Antibody substitutions against a Pikeienuella MmcQ/YjbR family protein

The target, an MmcQ/YjbR family DNA-binding protein from Pikeienuella (possibly a single domain of it): MTRGELDAICAALPGAHNVIQWGGASVWKVGGEKGKVFAIHSDWGGEGVVLKPTEMTREIWRDAPGVGLAPYLGRAGWIRIEAGAMAPDDLRALIEASHAINAAKLTKAKRREIGL

The starting antibody Fv: VH: QVQLVQSGAEVKKPGSSVKVSCKASGGSGSFLSLSWVRQAPGQGLEWMGWIATIIDYTNYAQKFQGRVIITADESSNTAYMELNSLKSEDTAVYYCAKGDERSDDDRDPYYDFIFGIWGQGTMVTVSS VL: DIVLTQTPLSLPVSLGDQASISCRSSQSLVDSKGNNNLHWYLQKPGQSPKLLIYKASNRASGVPDRFSGSGSGTDFTLKISRVEAEDLGVYFCSQDLVNSPLTFGAGTKLELK

Predicted starting complex, target first:
Amino acid sequence: MTRGELDAICAALPGAHNVIQWGGASVWKVGGEKGKVFAIHSDWGGEGVVLKPTEMTREIWRDAPGVGLAPYLGRAGWIRIEAGAMAPDDLRALIEASHAINAAKLTKAKRREIGL
Amino acid sequence: QVQLVQSGAEVKKPGSSVKVSCKASGGSGSFLSLSWVRQAPGQGLEWMGWIATIIDYTNYAQKFQGRVIITADESSNTAYMELNSLKSEDTAVYYCAKGDERSDDDRDPYYDFIFGIWGQGTMVTVSS
Amino acid sequence: DIVLTQTPLSLPVSLGDQASISCRSSQSLVDSKGNNNLHWYLQKPGQSPKLLIYKASNRASGVPDRFSGSGSGTDFTLKISRVEAEDLGVYFCSQDLVNSPLTFGAGTKLELK
Repeated sequence: MTRGELDAICAALPGAHNVIQWGGASVWKVGGEKGKVFAIHSDWGGEGVVLKPTEMTREIWRDAPGVGLAPYLGRAGWIRIEAGAMAPDDLRALIEASHAINAAKLTKAKRREIGL
Repeated sequence: QVQLVQSGAEVKKPGSSVKVSCKASGGSGSFLSLSWVRQAPGQGLEWMGWIATIIDYTNYAQKFQGRVIITADESSNTAYMELNSLKSEDTAVYYCAKGDERSDDDRDPYYDFIFGIWGQGTMVTVSS
Repeated sequence: DIVLTQTPLSLPVSLGDQASISCRSSQSLVDSKGNNNLHWYLQKPGQSPKLLIYKASNRASGVPDRFSGSGSGTDFTLKISRVEAEDLGVYFCSQDLVNSPLTFGAGTKLELK
């Protein structure tokens, strides 16, 4: 999956907002500029995508090649997926799940505002 | 050459609160995660908790849960540790600490808590 | 929580001596990548701790080669081949295994006889 394809997936999600931060990392938030991060595309430990999985998803992918704990965020349960390590449909599903997990942290008012 | 500079020493009464600051400067000048560690006089080191600024996530050692609040202001590259309901046993030097930056080969998440960079420490004295 | 037990708690030396400090963990510190998540710090009087050794055996930048770390699993050792005056202070081991809160050993004071 190319960076452009990844960005298109993220941009299509409700309330998605993109910023470039921390030395060129592409940071996707739900709920606007002050929202919750749900995906990061960066070269932290190599080019890849950082996102929050469910506990079950993390166990399924724990031993998969090119999937590991995220830099800086691994203790918070975030994973990093190397570029090319995951089929596009699987990666889309994980991005959507990460968006849902982080959108649930928004206030009810904010969720209604972005149509959730 | 990242440096962590902490606020000055404080004297507090039991039952009050203290808020210690830790400002990152030099090098990149920013921090993505930061821990707070304290040391009572003549005692060992005690990890209090940590913040991942990217995702605004905090996690505290069980001993401090409910009394400690760790925050960060990314615009000023400053983190804060607030400890409430102070007791005499909270008398300690309070440090902020972080992992230093490493090559791409060393960007393993297991380096995040290898504290290569420490603040100078803030003495907090709790006495009546 | 993972308990780190340091021995000895006090280690009197003469300058030029070899010194050896032990750190034992209540459980294995080996992670899924095979790394030993045990680190060593030196705190000199009136100063902040300074990282010496990370992941059991790797010297931090600027640390002299007279310092060496070894061990795996639950048993770890820090050695100083020739103690110098600047080496005096308190040595702490620490662990950062991802599934547990960070903990430190109680410290070993390296002091002159």

The site centers on target residues L69 to W78, a stretch that includes the P71–Y72–L73 loop and helical R75 and A76, with W22, V37 and W44 alongside. Heavy-chain CDR-H1 and CDR-H2 cover much of the hydrophobic surface, CDR-H3 lies along L69 to Y72, and light-chain CDR-L3 offers backbone hydrogen bonds to R75.

All structures and binding outcomes here come from prediction, not measurement. Numbering is sequential along each chain, and residues without a chain label belong to the target. Each variant is built on and compared with the template, the best design so far.

1. Heavy-chain A52G+I55M alters an alanine that grazes Y72 and L73 and an isoleucine packed against V37, L73 and W78. In simulations, this variant binds far less favorably than the template. No reliable pose emerges. Both substitutions add flexibility, which may unsettle CDR-H2.

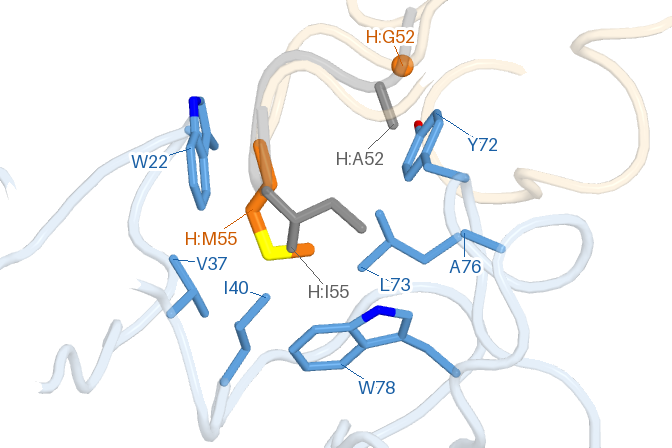
Heavy-chain A52G+I55M near V37, Y72, L73 and W78, with old side chains gray, new ones orange and target residues blue. In every panel, a dashed line is a polar contact in that particular model; the text goes by what most predictions agree on, which may be fewer bonds.

2. Heavy-chain I54Q+D112N replaces an isoleucine resting on W22, W44 and L73 and an aspartate hydrogen-bonded to the Y72 backbone. Predicted binding deteriorates. The antibody docks differently, with heavy-chain Q54 hydrogen-bonding to K29 and the V37 backbone, and heavy-chain N112 making no lasting contact. The new polar bonds probably cannot repay the lost anchors.

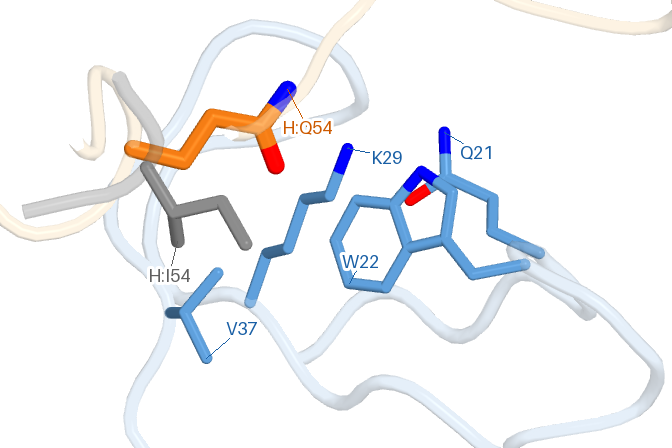
Heavy-chain I54Q near W22, K29 and V37, with the old binder laid onto the new pose.

3. Heavy-chain S33I+A52P enlarges two residues that only brush Y72 and, for the alanine, L73. With these in place, the binder is predicted to underperform the template. The isoleucine packs on Y72, the proline on L73, and heavy-chain D56 gains a salt bridge to K36. Light-chain V98, however, loses its backbone hydrogen bond to R75, so the added bulk may disturb the fit elsewhere.

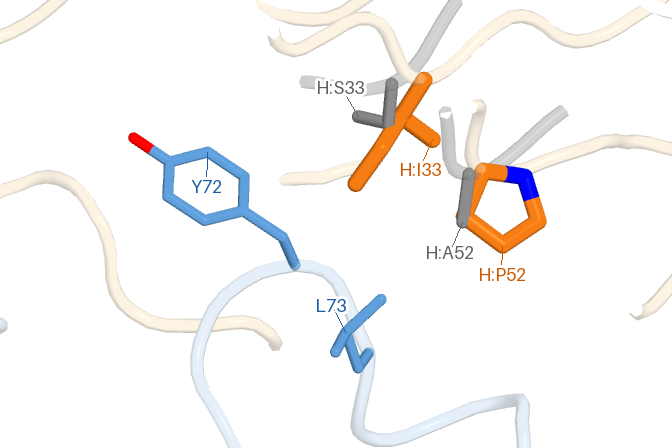
Heavy-chain S33I+A52P beside Y72 and L73.

4. Heavy-chain D105R reverses the charge of a CDR-H3 residue with no stable target contact. The modelled variant binds more favorably and becomes the template. The arginine makes no stable contact either, so contacts do not explain the gain; easing the charge of this acidic loop is one possibility.

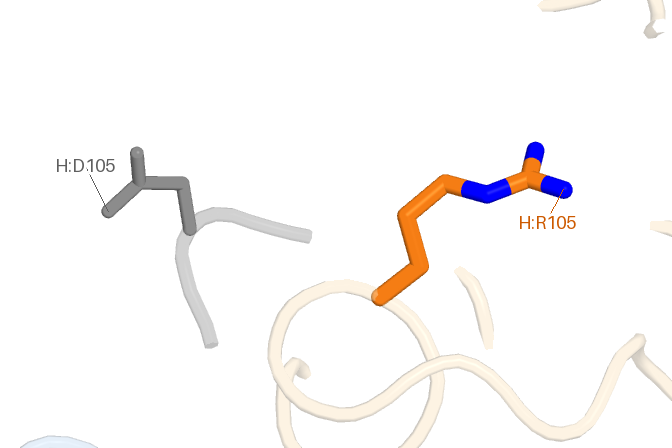
Heavy-chain D105R, with the old binder laid onto the new pose and no target residue close enough to draw.

5. Heavy-chain Y57E+D112L removes a tyrosine lying on A76 and the aspartate bonded to the Y72 backbone. Computed binding weakens. In a shifted pose, the glutamate forms salt bridges with K52 and K105 and a hydrogen bond to W78, while the leucine meets R75. Heavy-chain P109 leaves P71 and light-chain V98 loses its bond to R75, suggesting that the new contacts come at the expense of the original fit.

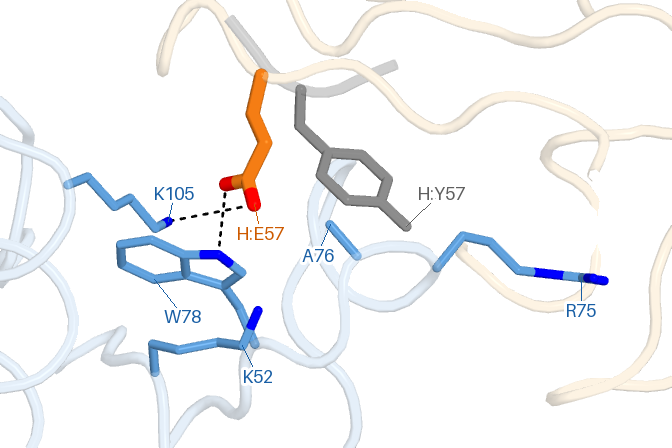
Heavy-chain Y57E among K52, A76, W78 and K105.

6. Heavy-chain L32S+P109S changes a leucine touching W22 and Y72 and a proline seated on L69, A70 and P71. This binder is expected to fall far short of the template. The first serine keeps only Y72, and the second hardly reaches the proline's partners. Serine is probably too small and polar to cover these surfaces.

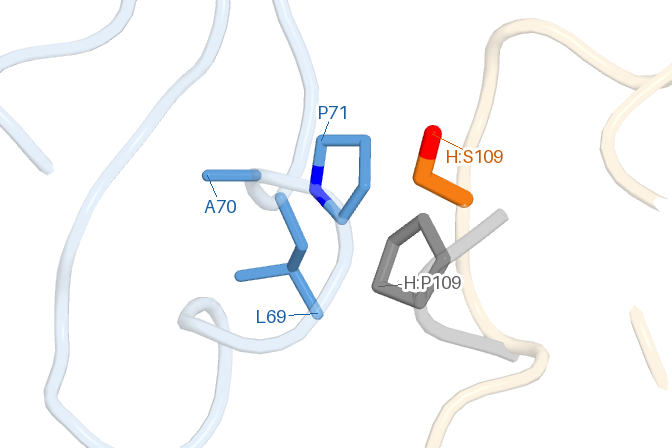
Heavy-chain P109S beside L69, A70 and P71.

7. Heavy-chain Y57K+light-chain L102R replaces the tyrosine on A76 and a leucine at the fringe of R75. In simulations, the variant binds much less favorably. The pose is too uncertain to interpret, though two added positive charges near R75 could be repulsive.

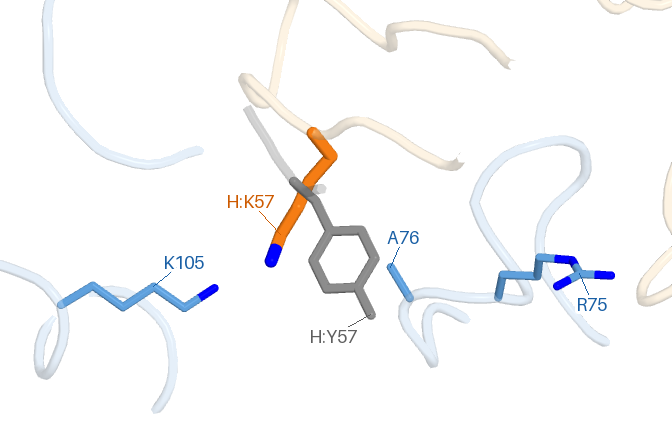
Heavy-chain Y57K near R75, A76 and K105.

8. Heavy-chain D104P+light-chain N99D changes two residues that make no persistent target contact. Predicted binding improves, and both enter the template. The proline packs on W44 and makes a backbone-to-backbone hydrogen bond with G45, while the aspartate just grazes R58; heavy-chain I54 gives up a contact with I40. Proline may hold CDR-H3 in a useful shape, but neither substitution is tested alone.

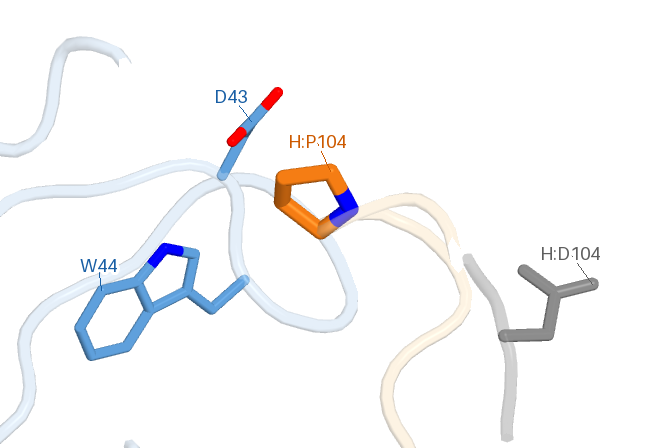
Heavy-chain D104P near D43 and W44, with the old binder laid onto the new pose.

9. Heavy-chain Y57E+Y110I replaces the tyrosines on A76 and L69. The binder is predicted to underperform the template badly. The glutamate again pairs with K105, the isoleucine finds no regular partner, and heavy-chain I54 and R107 lose W44 and P71, respectively. A salt bridge seems poor compensation for the lost packing.

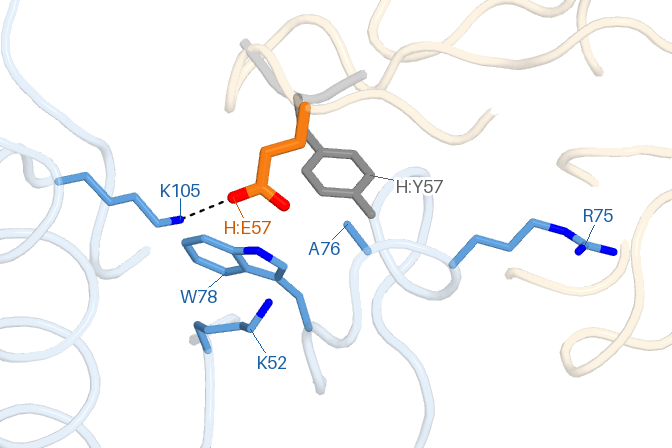
Heavy-chain Y57E near A76, W78 and K105.

10. Heavy-chain Y57K+F113L exchanges the aromatic residues lying on A76 and R75. The modelled complex is far less favorable. The leucine still meets R75, but the lysine scarcely reaches A76. Heavy-chain I54, I55 and P104 lose contacts with W44, V37 and G45, respectively, so removing the rings may loosen the wider interface.

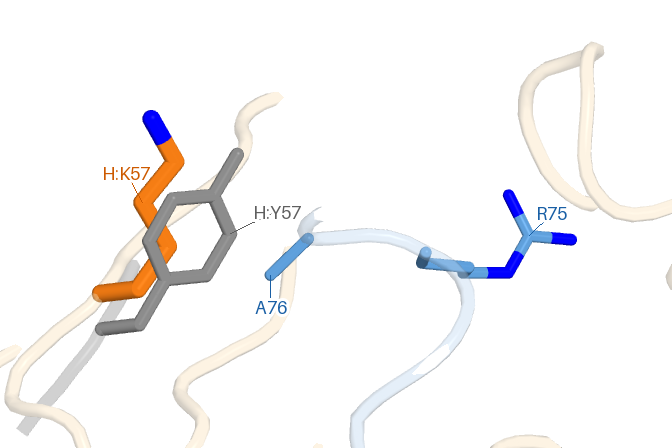
Heavy-chain Y57K beside R75 and A76.

11. Heavy-chain Y57F+light-chain D99S takes the hydroxyl from the tyrosine on A76 and the charge from the aspartate near R58. Computed binding deteriorates sharply. Phenylalanine still covers A76 and the serine brushes R75, while heavy-chain R107 loses P71 and light-chain V98 loses L69. The hydroxyl, the charge or both may matter more than their modest contacts suggest.

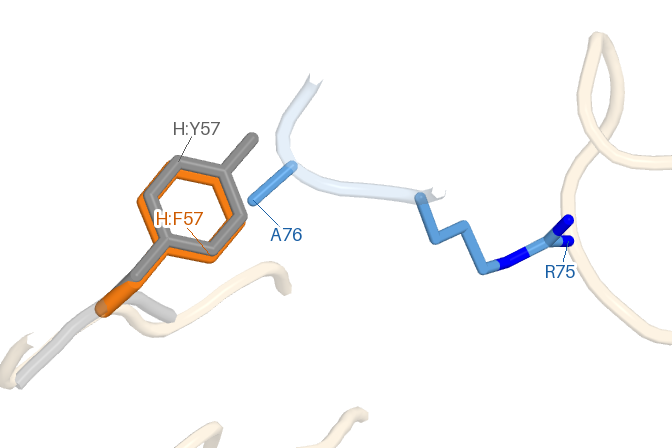
Heavy-chain Y57F beside R75 and A76.

12. Heavy-chain Y110G removes the side chain that leans on L69. With glycine in place, the binder roughly matches the template in the prediction, and the template is kept. The L69 contact disappears, so it appears dispensable. That points toward heavy-chain Y57E in variant 9, although isoleucine could carry a cost that glycine does not.

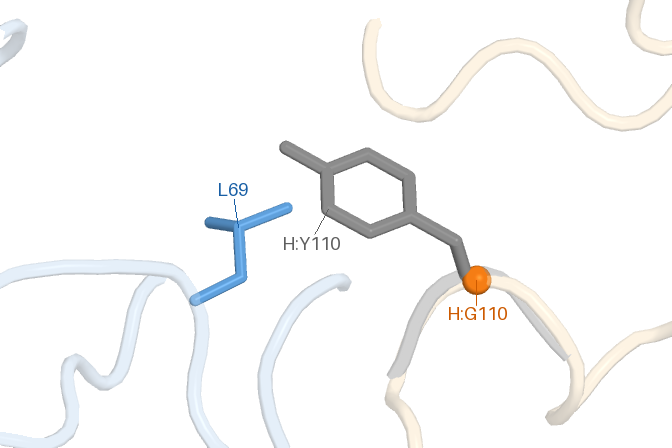
Heavy-chain Y110G beside L69.

13. Heavy-chain Y57M+R107Y changes the tyrosine on A76 and an arginine lying across P71 and Y72. In simulations, this variant binds far less favorably. Both new residues keep the same partners, so the contacts leave the drop unexplained. Every replacement of heavy-chain Y57 so far has lost ground, though always alongside another substitution.

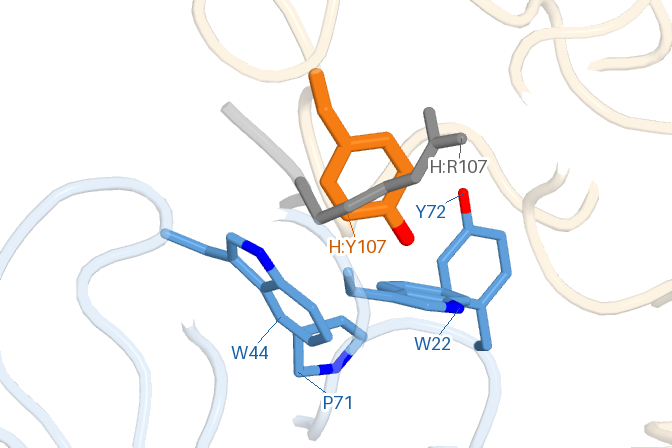
Heavy-chain R107Y near W44, P71 and Y72, with the old binder laid onto the new pose.

14. Heavy-chain R107N+P109Y alters the arginine on P71 and Y72 and the proline on L69, A70 and P71. Predicted binding declines. The asparagine merely skims G45 and the tyrosine settles on nothing. Uncovering the surface around P71 is the likely cost.

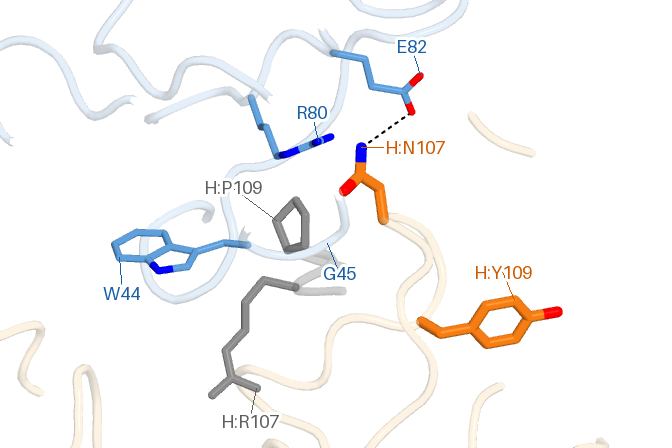
Heavy-chain R107N+P109Y near W44, G45, R80 and E82, with the old binder laid onto the new pose.

15. Heavy-chain S33Q+R107L replaces the serine at the edge of Y72 and the arginine on P71 and Y72. The binder is predicted to outperform the template, and both substitutions are carried forward. Glutamine packs on Y72 and hydrogen-bonds to its backbone, which isoleucine did not do in variant 3. Leucine keeps P71 and Y72 and adds W44, plausibly suiting these rings better than a charged side chain. Either or both could account for the gain.

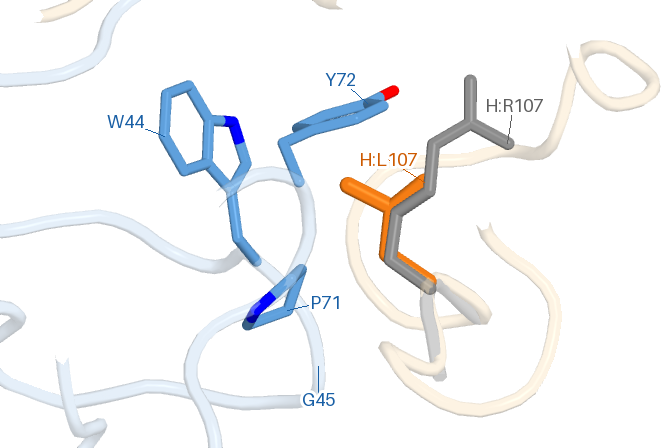
Heavy-chain S33Q+R107L is represented by R107L among W44, P71 and Y72.

16. Heavy-chain P104I replaces the proline, which now rests on D43 and bonds to the G45 backbone. The modelled variant binds less favorably. Isoleucine makes no lasting contact, heavy-chain L107 loses W44, and heavy-chain R105 loses a salt bridge to D43 that it makes in the current template. This single substitution suggests that the proline positions its neighbors.

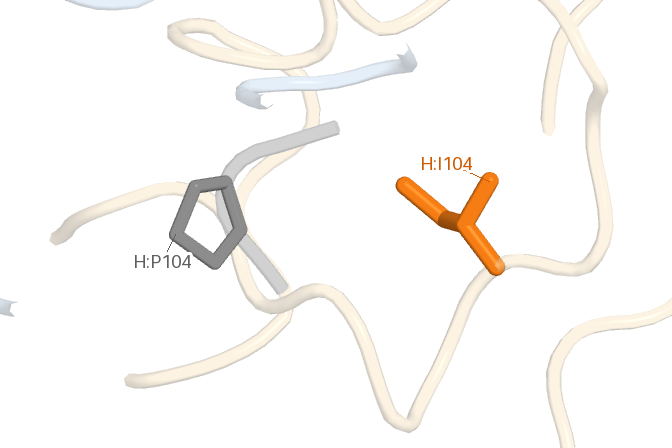
Heavy-chain P104I, with the old binder laid onto the new pose and no target residue close enough to draw.

17. Heavy-chain L107F+P109K changes the leucine on W44, P71 and Y72 and the proline on L69, A70 and P71. Computed binding falls steeply. Phenylalanine keeps W44 and P71 but not Y72, lysine finds no steady partner, and the heavy-chain R105 salt bridge breaks. As with serine and tyrosine, losing this proline probably costs both packing and loop shape.

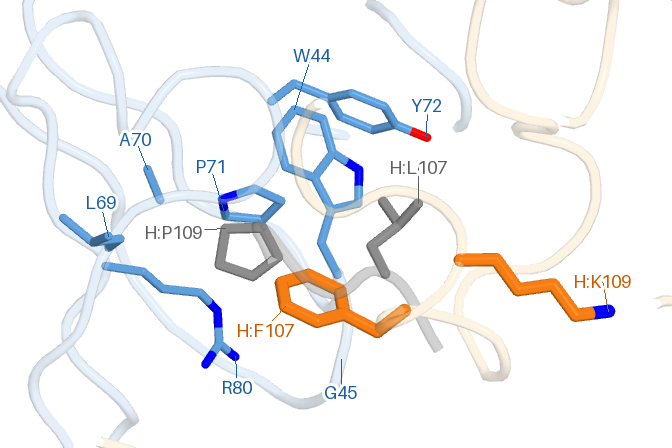
Heavy-chain L107F+P109K near W44, L69, P71 and Y72.

The best design is variant 15, which carries heavy-chain S33Q+D104P+D105R+R107L and light-chain N99D. Its interface is confidently modelled, and it is predicted to bind far better than the starting antibody.

Its sequence: VH: QVQLVQSGAEVKKPGSSVKVSCKASGGSGSFLQLSWVRQAPGQGLEWMGWIATIIDYTNYAQKFQGRVIITADESSNTAYMELNSLKSEDTAVYYCAKGDERSPRDLDPYYDFIFGIWGQGTMVTVSS VL: DIVLTQTPLSLPVSLGDQASISCRSSQSLVDSKGNNNLHWYLQKPGQSPKLLIYKASNRASGVPDRFSGSGSGTDFTLKISRVEAEDLGVYFCSQDLVDSPLTFGAGTKLELK

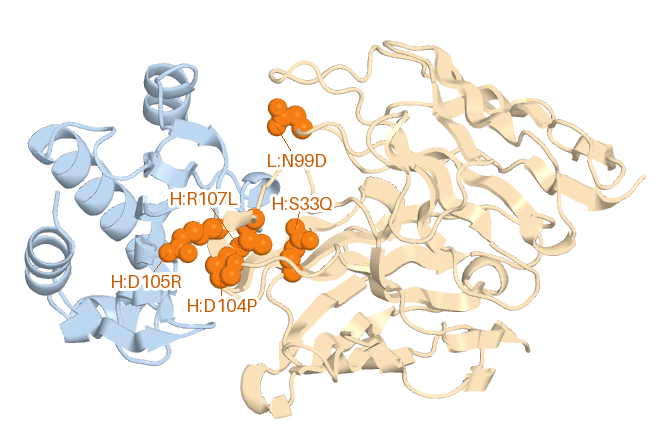
The final complex, with the target pale blue, the binder pale orange and side chains that differ from the start as orange spheres.

The predictions favor hydrophobic cover for W22, V37, W44, P71, Y72, L73 and W78, supplied by heavy-chain L32, I54, I55, L107 and P109. Polar contacts in the favored design often go to backbone: heavy-chain Q33 and D112 bond to that of Y72, and the light-chain CDR-L3 backbone holds R75, against which heavy-chain F113 packs. CDR-H3 does best with prolines at heavy-chain 104 and 109 and an arginine at 105, within reach of D43. Tyrosine is the safest choice at heavy-chain 57, over A76, whereas the heavy-chain Y110 side chain appears optional.

Most of these preferences rest on paired substitutions and remain inferences. Together they argue against shrinking or polarizing the hydrophobic anchors, replacing the CDR-H3 prolines, adding positive charge beside R75, and trading established packing for new salt bridges.